The starting design is a nanobody set against a sensory transduction histidine kinase from Rhodospirillales.

Target sequence: MVAALMDVIPHPIFFKGRDGRYLGCNSHFCQMLGYGYEEVVGKTVFEIAPSNLAQVYHEADLKLMEAGGTQCYASSVKYGDGLTRRGVFFKSVFHDKDGAPAGLVGMFYPMEFMLHVIDM

Starting nanobody: QVQLVESGGGSVQAGGSLRLSCAASGSISDLLVLGWFRQAPGKEREGVAALLNSDGSTYYANSVKGRFTVSLDNAKNTVYLQMNSLKPEDTALYYCAALPSYTGPISSLSALFYWGQGTQVTVSA

Structure prediction before any mutation:
Amino acid sequence: MVAALMDVIPHPIFFKGRDGRYLGCNSHFCQMLGYGYEEVVGKTVFEIAPSNLAQVYHEADLKLMEAGGTQCYASSVKYGDGLTRRGVFFKSVFHDKDGAPAGLVGMFYPMEFMLHVIDM
Amino acid sequence: QVQLVESGGGSVQAGGSLRLSCAASGSISDLLVLGWFRQAPGKEREGVAALLNSDGSTYYANSVKGRFTVSLDNAKNTVYLQMNSLKPEDTALYYCAALPSYTGPISSLSALFYWGQGTQVTVSA
Repeated sequence: MVAALMDVIPHPIFFKGRDGRYLGCNSHFCQMLGYGYEEVVGKTVFEIAPSNLAQVYHEADLKLMEAGGTQCYASSVKYGDGLTRRGVFFKSVFHDKDGAPAGLVGMFYPMEFMLHVIDM
Repeated sequence: QVQLVESGGGSVQAGGSLRLSCAASGSISDLLVLGWFRQAPGKEREGVAALLNSDGSTYYANSVKGRFTVSLDNAKNTVYLQMNSLKPEDTALYYCAALPSYTGPISSLSALFYWGQGTQVTVSA
């Protein structure tokens, strides 16, 4: 149900817990990676991405969780078709009912779609 | 903070060429994406070309591929748009835009972007 609601947004979306494990994603994220939803949930970036890219994502996540707020940075994603594509990650911390950081939500905005960023 | 100032617009006959410049004031080392957008009268603003600062990768709208080239001169802190084989449908106000690297508090996503004031390009048939 949550994944279906996030599919209204036409970009890959994911969210992770404090432990860095995926809590969920939308179908666009699954299509990007070539994984099923169940192949993503519970995994770390080191289990689903090339190690050099996973290191970048992990370090960015640590920085975001420490600073709070929102993050954007350029990186790459290896797609399920075997090709690596450039883009921008946008990530934000989300909080539990007590106001403590509980994880992050993120979106990958592929570079070819950056020309349409103002349509959002 | 970065300020963007476009120049190089003007009037040209179809088939002609122009080069737009976007001078950035301040440090460009933290800019992720530098790009050009355009808006013709009565139309929505559309993306034209973008450059990823980290590796120089470029992307173009289909309507300008093969005719336009975006580039960055780091020494001059200037982004260029070389426009060749211009057509009347390229007539528009052209804007330079940039997205910085960021981590921290922010009021909205639109606050992340820097925009220039625009430079007019007019292509006569």

Every structure and outcome here is a computed prediction rather than a laboratory measurement. Numbering runs sequentially along each chain, without an antibody scheme.

The nanobody's CDR3 lies along a target strand, forming backbone hydrogen bonds with that strand's T70 and C72. CDR1 and CDR2 cover target Y73, R86 and M111, while framework residues rest on target I118. Each variant makes replacements in the template, meaning the best design so far.

Problem: What does L112->F in CDR3 do to binding?

Solution: It is predicted to impair binding. The leucine only grazes target C72 and F90, whereas phenylalanine packs against T70 and C72. Closer contact brings no benefit here, for reasons the contacts do not reveal.

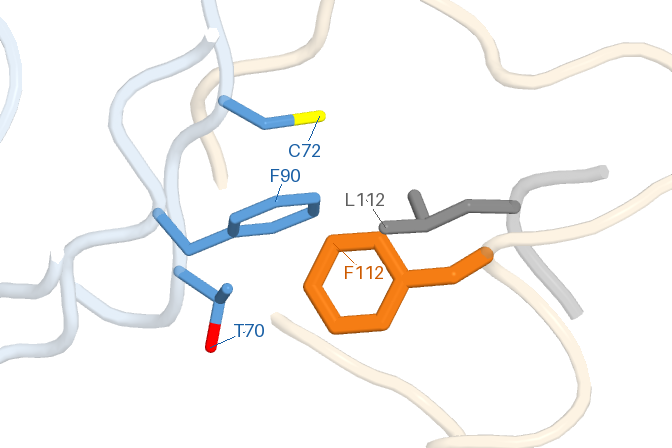
L112->F beside target T70, C72 and F90, with the old side chain gray, the new one orange and target residues blue. In every panel, a dashed line is a polar contact in that particular model; the text follows the consensus of the predictions, so the two can differ.

Problem: Is the variant with S57->W in CDR2 and G104->N in CDR3 a stronger or weaker binder than the template?

Solution: Weaker, by prediction, and it cannot be placed reliably on the target. In the template, binder S57 has no lasting contact, while G104 bonds to the backbone of target T70. Either larger side chain could be responsible.

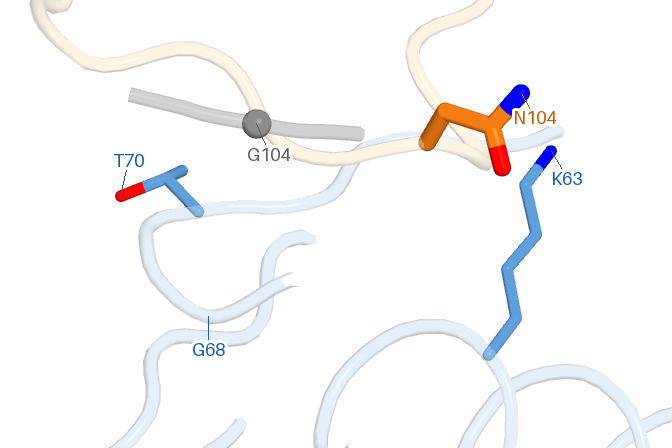
G104->N laid onto the earlier design's pose, near target K63, G68 and T70.

Problem: What happens to binding with S54->W in CDR2?

Solution: Predicted binding likely stays put, so the template stands. Serine's hydrogen bond to target R86 gives way to tryptophan packing on A74 and R86. With other contacts both appearing and disappearing, the trade seems even.

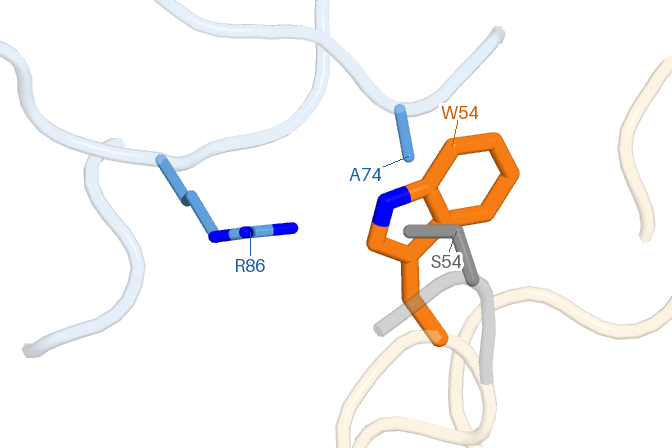
S54->W with target A74 and R86.

Problem: Is the CDR2 variant Y59->F a weaker or stronger partner for the target?

Solution: Weaker, it appears from the prediction. Both rings lie against target M111 and E112, but binder L99 loses contact with target F90. The tyrosine hydroxyl seems to matter, although no hydrogen bond to the target explains why.

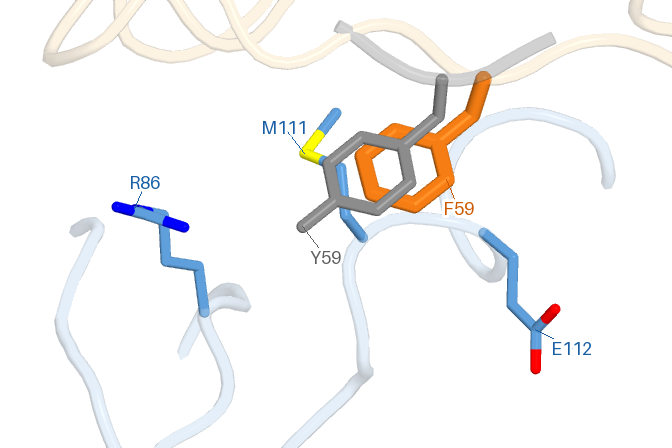
Y59->F with target R86, M111 and E112.

Problem: What does V33->E in CDR1 do to binding?

Solution: It greatly impairs predicted binding. Valine nestles against target M111 and M114, and with glutamate no dependable arrangement emerges. Pressing a charge against these greasy methionines probably strips away its water without offering a partner.

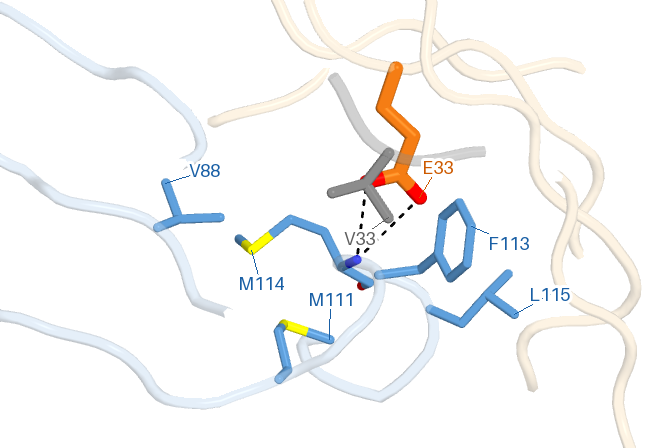
V33->E among target V88, M111, M114 and L115.

Problem: Is the CDR2 variant D55->N a stronger or weaker binder than the template?

Solution: Neither. It is computed to be about on par, and aspartate stays. Aspartate forms a salt bridge with target R86, which neutral asparagine merely brushes. The bridge may contribute little, as often happens when water competes for both charges.

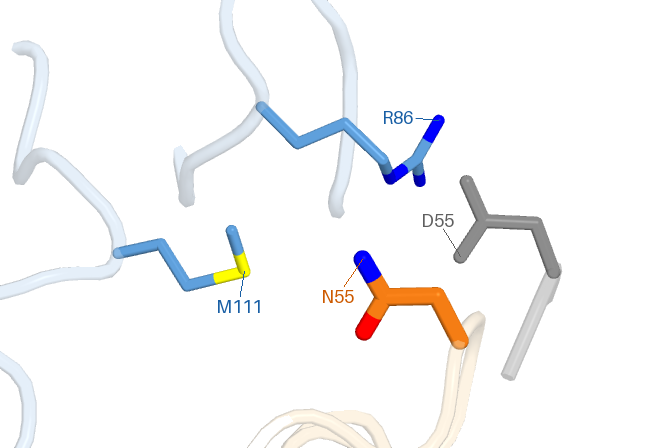
D55->N with target R86 and M111.

Problem: What happens to binding with V33->I in CDR1 and S101->F in CDR3?

Solution: Modelled binding likely drops steeply, with no trustworthy placement. In the template, binder V33 meets target M111 and M114, and binder S101 skims target C72. Both replacements add bulk, so crowding is plausible, but neither can be blamed alone.

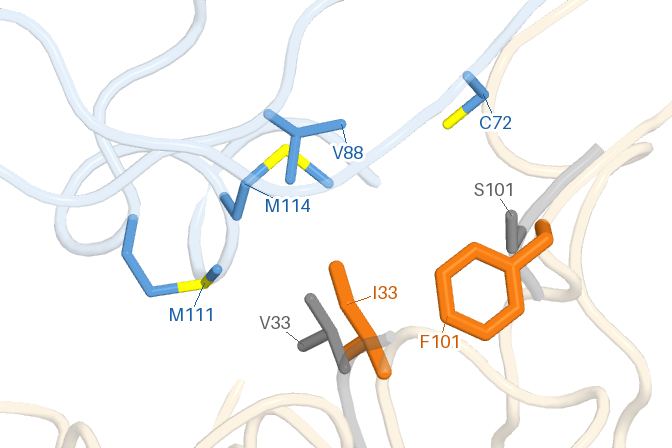
V33->I and S101->F with target C72, V88, M111 and M114.

Problem: Is the CDR2 variant L51->P a weaker or stronger partner for the target?

Solution: Weaker, the prediction suggests. Leucine has no consistent target contact, while proline's backbone accepts a hydrogen bond from target R86. The nanobody shifts, however, and despite some new contacts, its L32 leaves target C72 and Y73 and its V33 leaves target M111. Proline's rigid backbone may disturb how the loops sit.

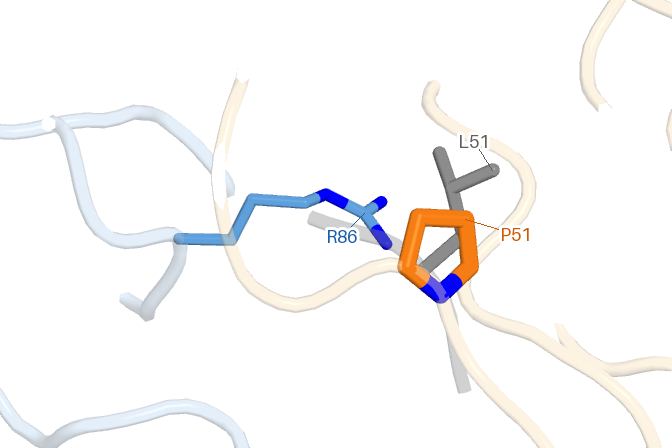
L51->P near target R86, with the old binder laid onto the new pose.

Problem: What does L109->F in CDR3 do to binding?

Solution: It greatly enhances predicted binding, and this variant becomes the template. Leucine hardly reaches target F90, but phenylalanine settles against both F90 and M120, probably covering a hydrophobic patch more fully. Binder T103 also gains a hydrogen bond to target Q71, and binder L112 closes on target C72 as binder L32 lets go of it.

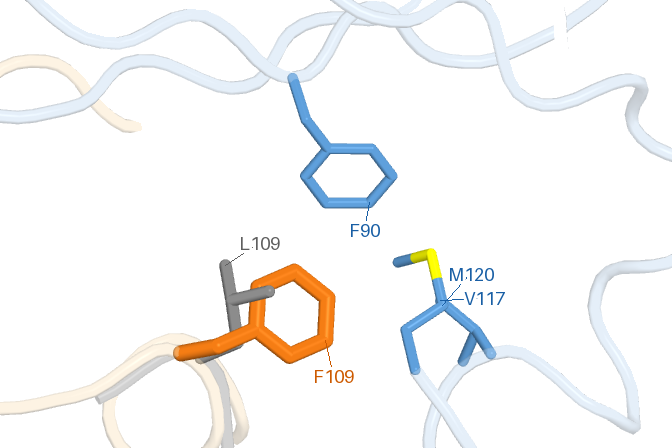
L109->F with target F90, V117 and M120.

Problem: Is the CDR3 variant with P100->T and G104->Y a stronger or weaker binder than the template?

Solution: Far weaker, as computed, and its position on the target is uncertain. In the template, binder P100 grazes target C72 and binder G104 pairs with the backbone of target T70. A tyrosine ring may not fit where glycine does, though the two replacements cannot be separated.

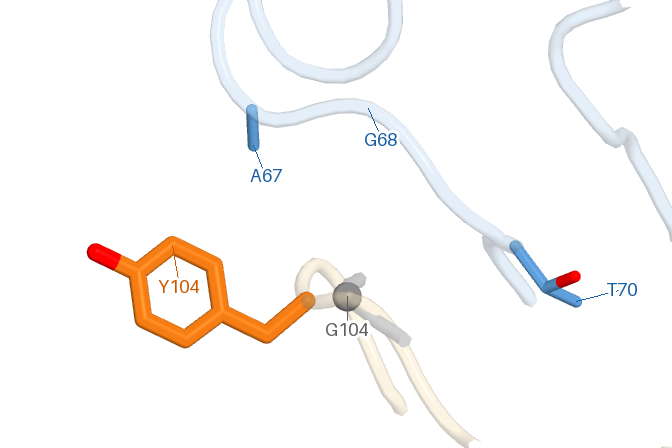
G104->Y near target A67, G68 and T70.

Problem: What happens to binding with T103->S in CDR3?

Solution: Predicted binding likely goes down sharply. Threonine sits against target K63, L64 and Q71 and hydrogen bonds to Q71, while serine holds none of these. Binder L99 also loses target C72 and F90. The side chains differ by just a methyl group, which apparently helps seat the loop.

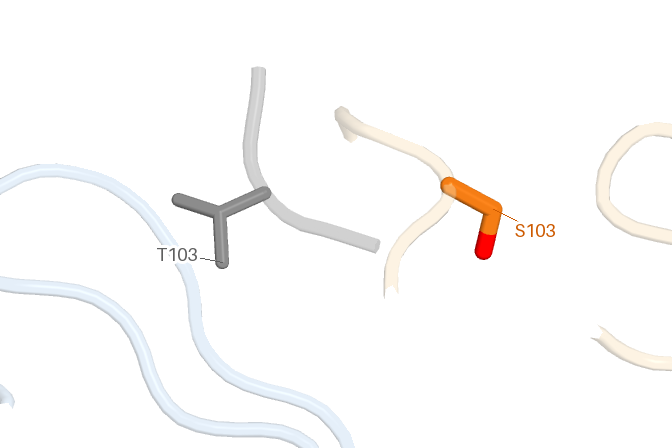
T103->S, with the old binder laid onto the new pose and no target residue near enough to draw.

Problem: Is the variant with Y59->V in CDR2 and F109->Y in CDR3 a weaker or stronger partner?

Solution: Apparently neither, by prediction, so the template is unchanged. Valine keeps target E112 and trades M111 for L115. The new tyrosine covers target F90 and M120 as phenylalanine does, while binder T103 loses its hydrogen bond. Either ring may suit position 109, unless opposing effects are cancelling.

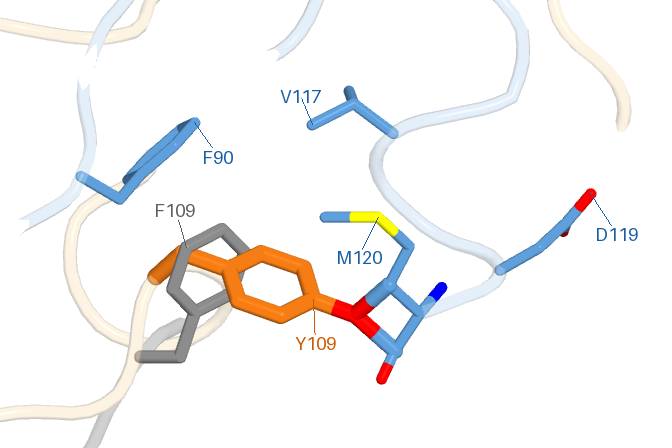
F109->Y with target F90, V117, D119 and M120.

Problem: What do N53->R in CDR2 and P100->A in CDR3 do to binding?

Solution: They enhance predicted binding, and both join the template. Position 53 has no stable target contact before or after, and position 100 still only brushes target C72. Elsewhere, binder L32 regains target C72 and binder D55 leans on target R86. The benefit may come indirectly through loop shape, but the contacts cannot assign it to either replacement.

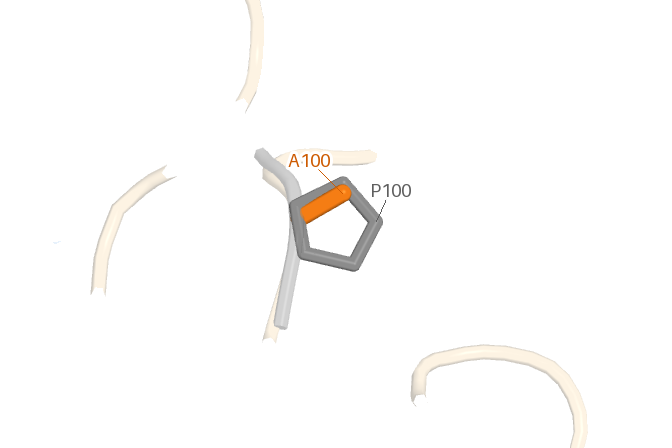
P100->A, with no target residue near enough to draw.

Problem: Is the CDR3 variant with G104->K and I106->S a stronger or weaker binder than the template?

Solution: Much weaker, as modelled. Lysine keeps glycine's backbone bond to target T70, and serine exchanges isoleucine's packing on T70 for backbone hydrogen bonds. Binder Y102 gains contact with the strand, but binder F109 loses target M120, and binder L32 and L112 lose target C72. The added hydrogen bonds seemingly fail to repay the lost hydrophobic packing.

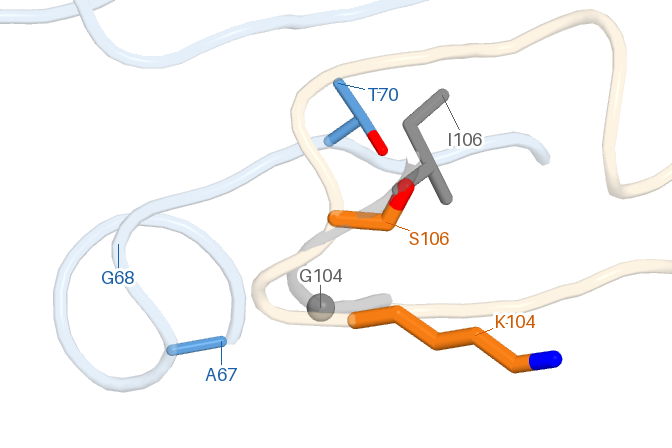
G104->K and I106->S near target A67, G68 and T70.

Problem: What happens to binding with L32->I in CDR1?

Solution: Predicted binding likely goes up, and isoleucine enters the template. Leucine touches target C72, Y73 and A74, whereas isoleucine keeps the latter two and swaps C72 for V88. The side chains are the same size, so branching nearer the backbone probably fits this surface better.

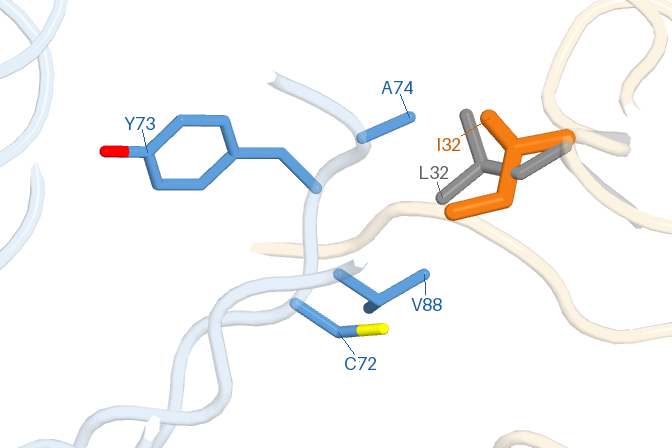
L32->I with target C72, Y73, A74 and V88.

Problem: Is the CDR3 variant Y102->L a weaker or stronger partner for the target?

Solution: Apparently neither in the prediction, and tyrosine stays. Both residues make the same backbone hydrogen bond with target C72. A contact made through the main chain plausibly leaves some freedom in the side chain.

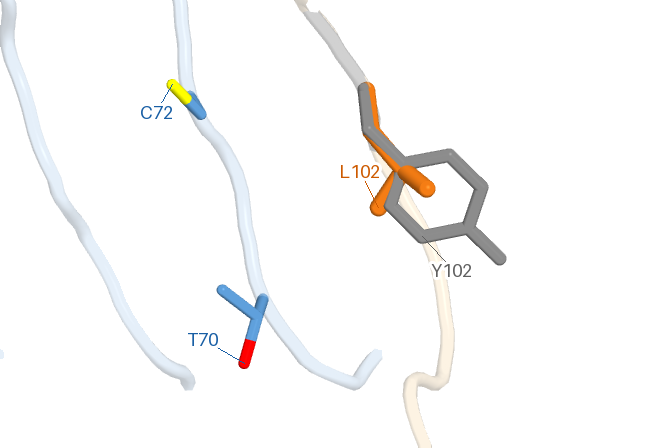
Y102->L with target T70 and C72.

Problem: What do I32->F in CDR1 and L99->Y in CDR3 do to binding?

Solution: They severely impair computed binding. Position 32 trades target Y73 for C72, while position 99 keeps target C72 and F90 but loses V88. Two aromatic rings may be too bulky for this shared surface, though their separate effects are unknown.

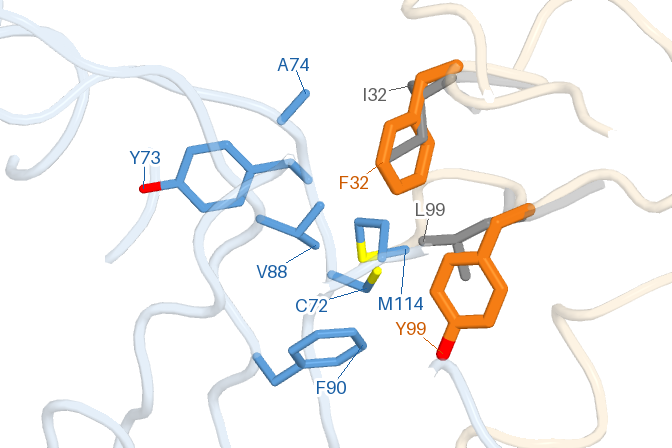
I32->F and L99->Y with target C72, Y73, A74, V88 and F90.

The best design overall carries L32->I, N53->R, P100->A and L109->F. It is predicted to bind far better than the starting nanobody, with a confidently modelled interface.

Final nanobody: QVQLVESGGGSVQAGGSLRLSCAASGSISDLIVLGWFRQAPGKEREGVAALLRSDGSTYYANSVKGRFTVSLDNAKNTVYLQMNSLKPEDTALYYCAALASYTGPISSFSALFYWGQGTQVTVSA

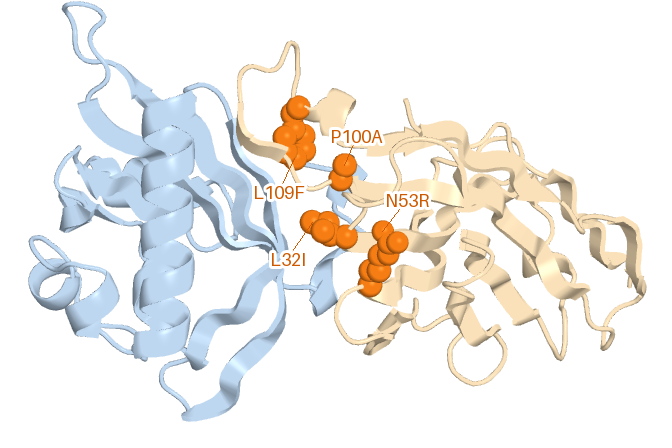
The final complex, with the target pale blue, the binder pale orange and side chains that differ from the start as orange spheres.

Against this target, the predictions favor a CDR3 that pairs its backbone with target T70 and C72, flanked by well-fitted hydrophobic side chains. They favor threonine at binder 103 against target K63, L64 and Q71, an aromatic ring at binder 109 over target F90 and M120, and isoleucine at binder 32 on target Y73, A74 and V88. Binder V33 and Y59 cover target M111, binder L99 and L112 meet target C72 and F90, and the framework rests on target I118. Binder R53 and A100 are supported only as a pair, while positions 54, 55 and 102 tolerate the alternatives tried.

In the binder, the predictions disfavor glutamate at 33, proline at 51, serine at 103 and phenylalanine at 59 or 112. Replacing G104 or I106, or adding rings at 32, 99 or 101, also looks risky, although that evidence comes entirely from paired replacements.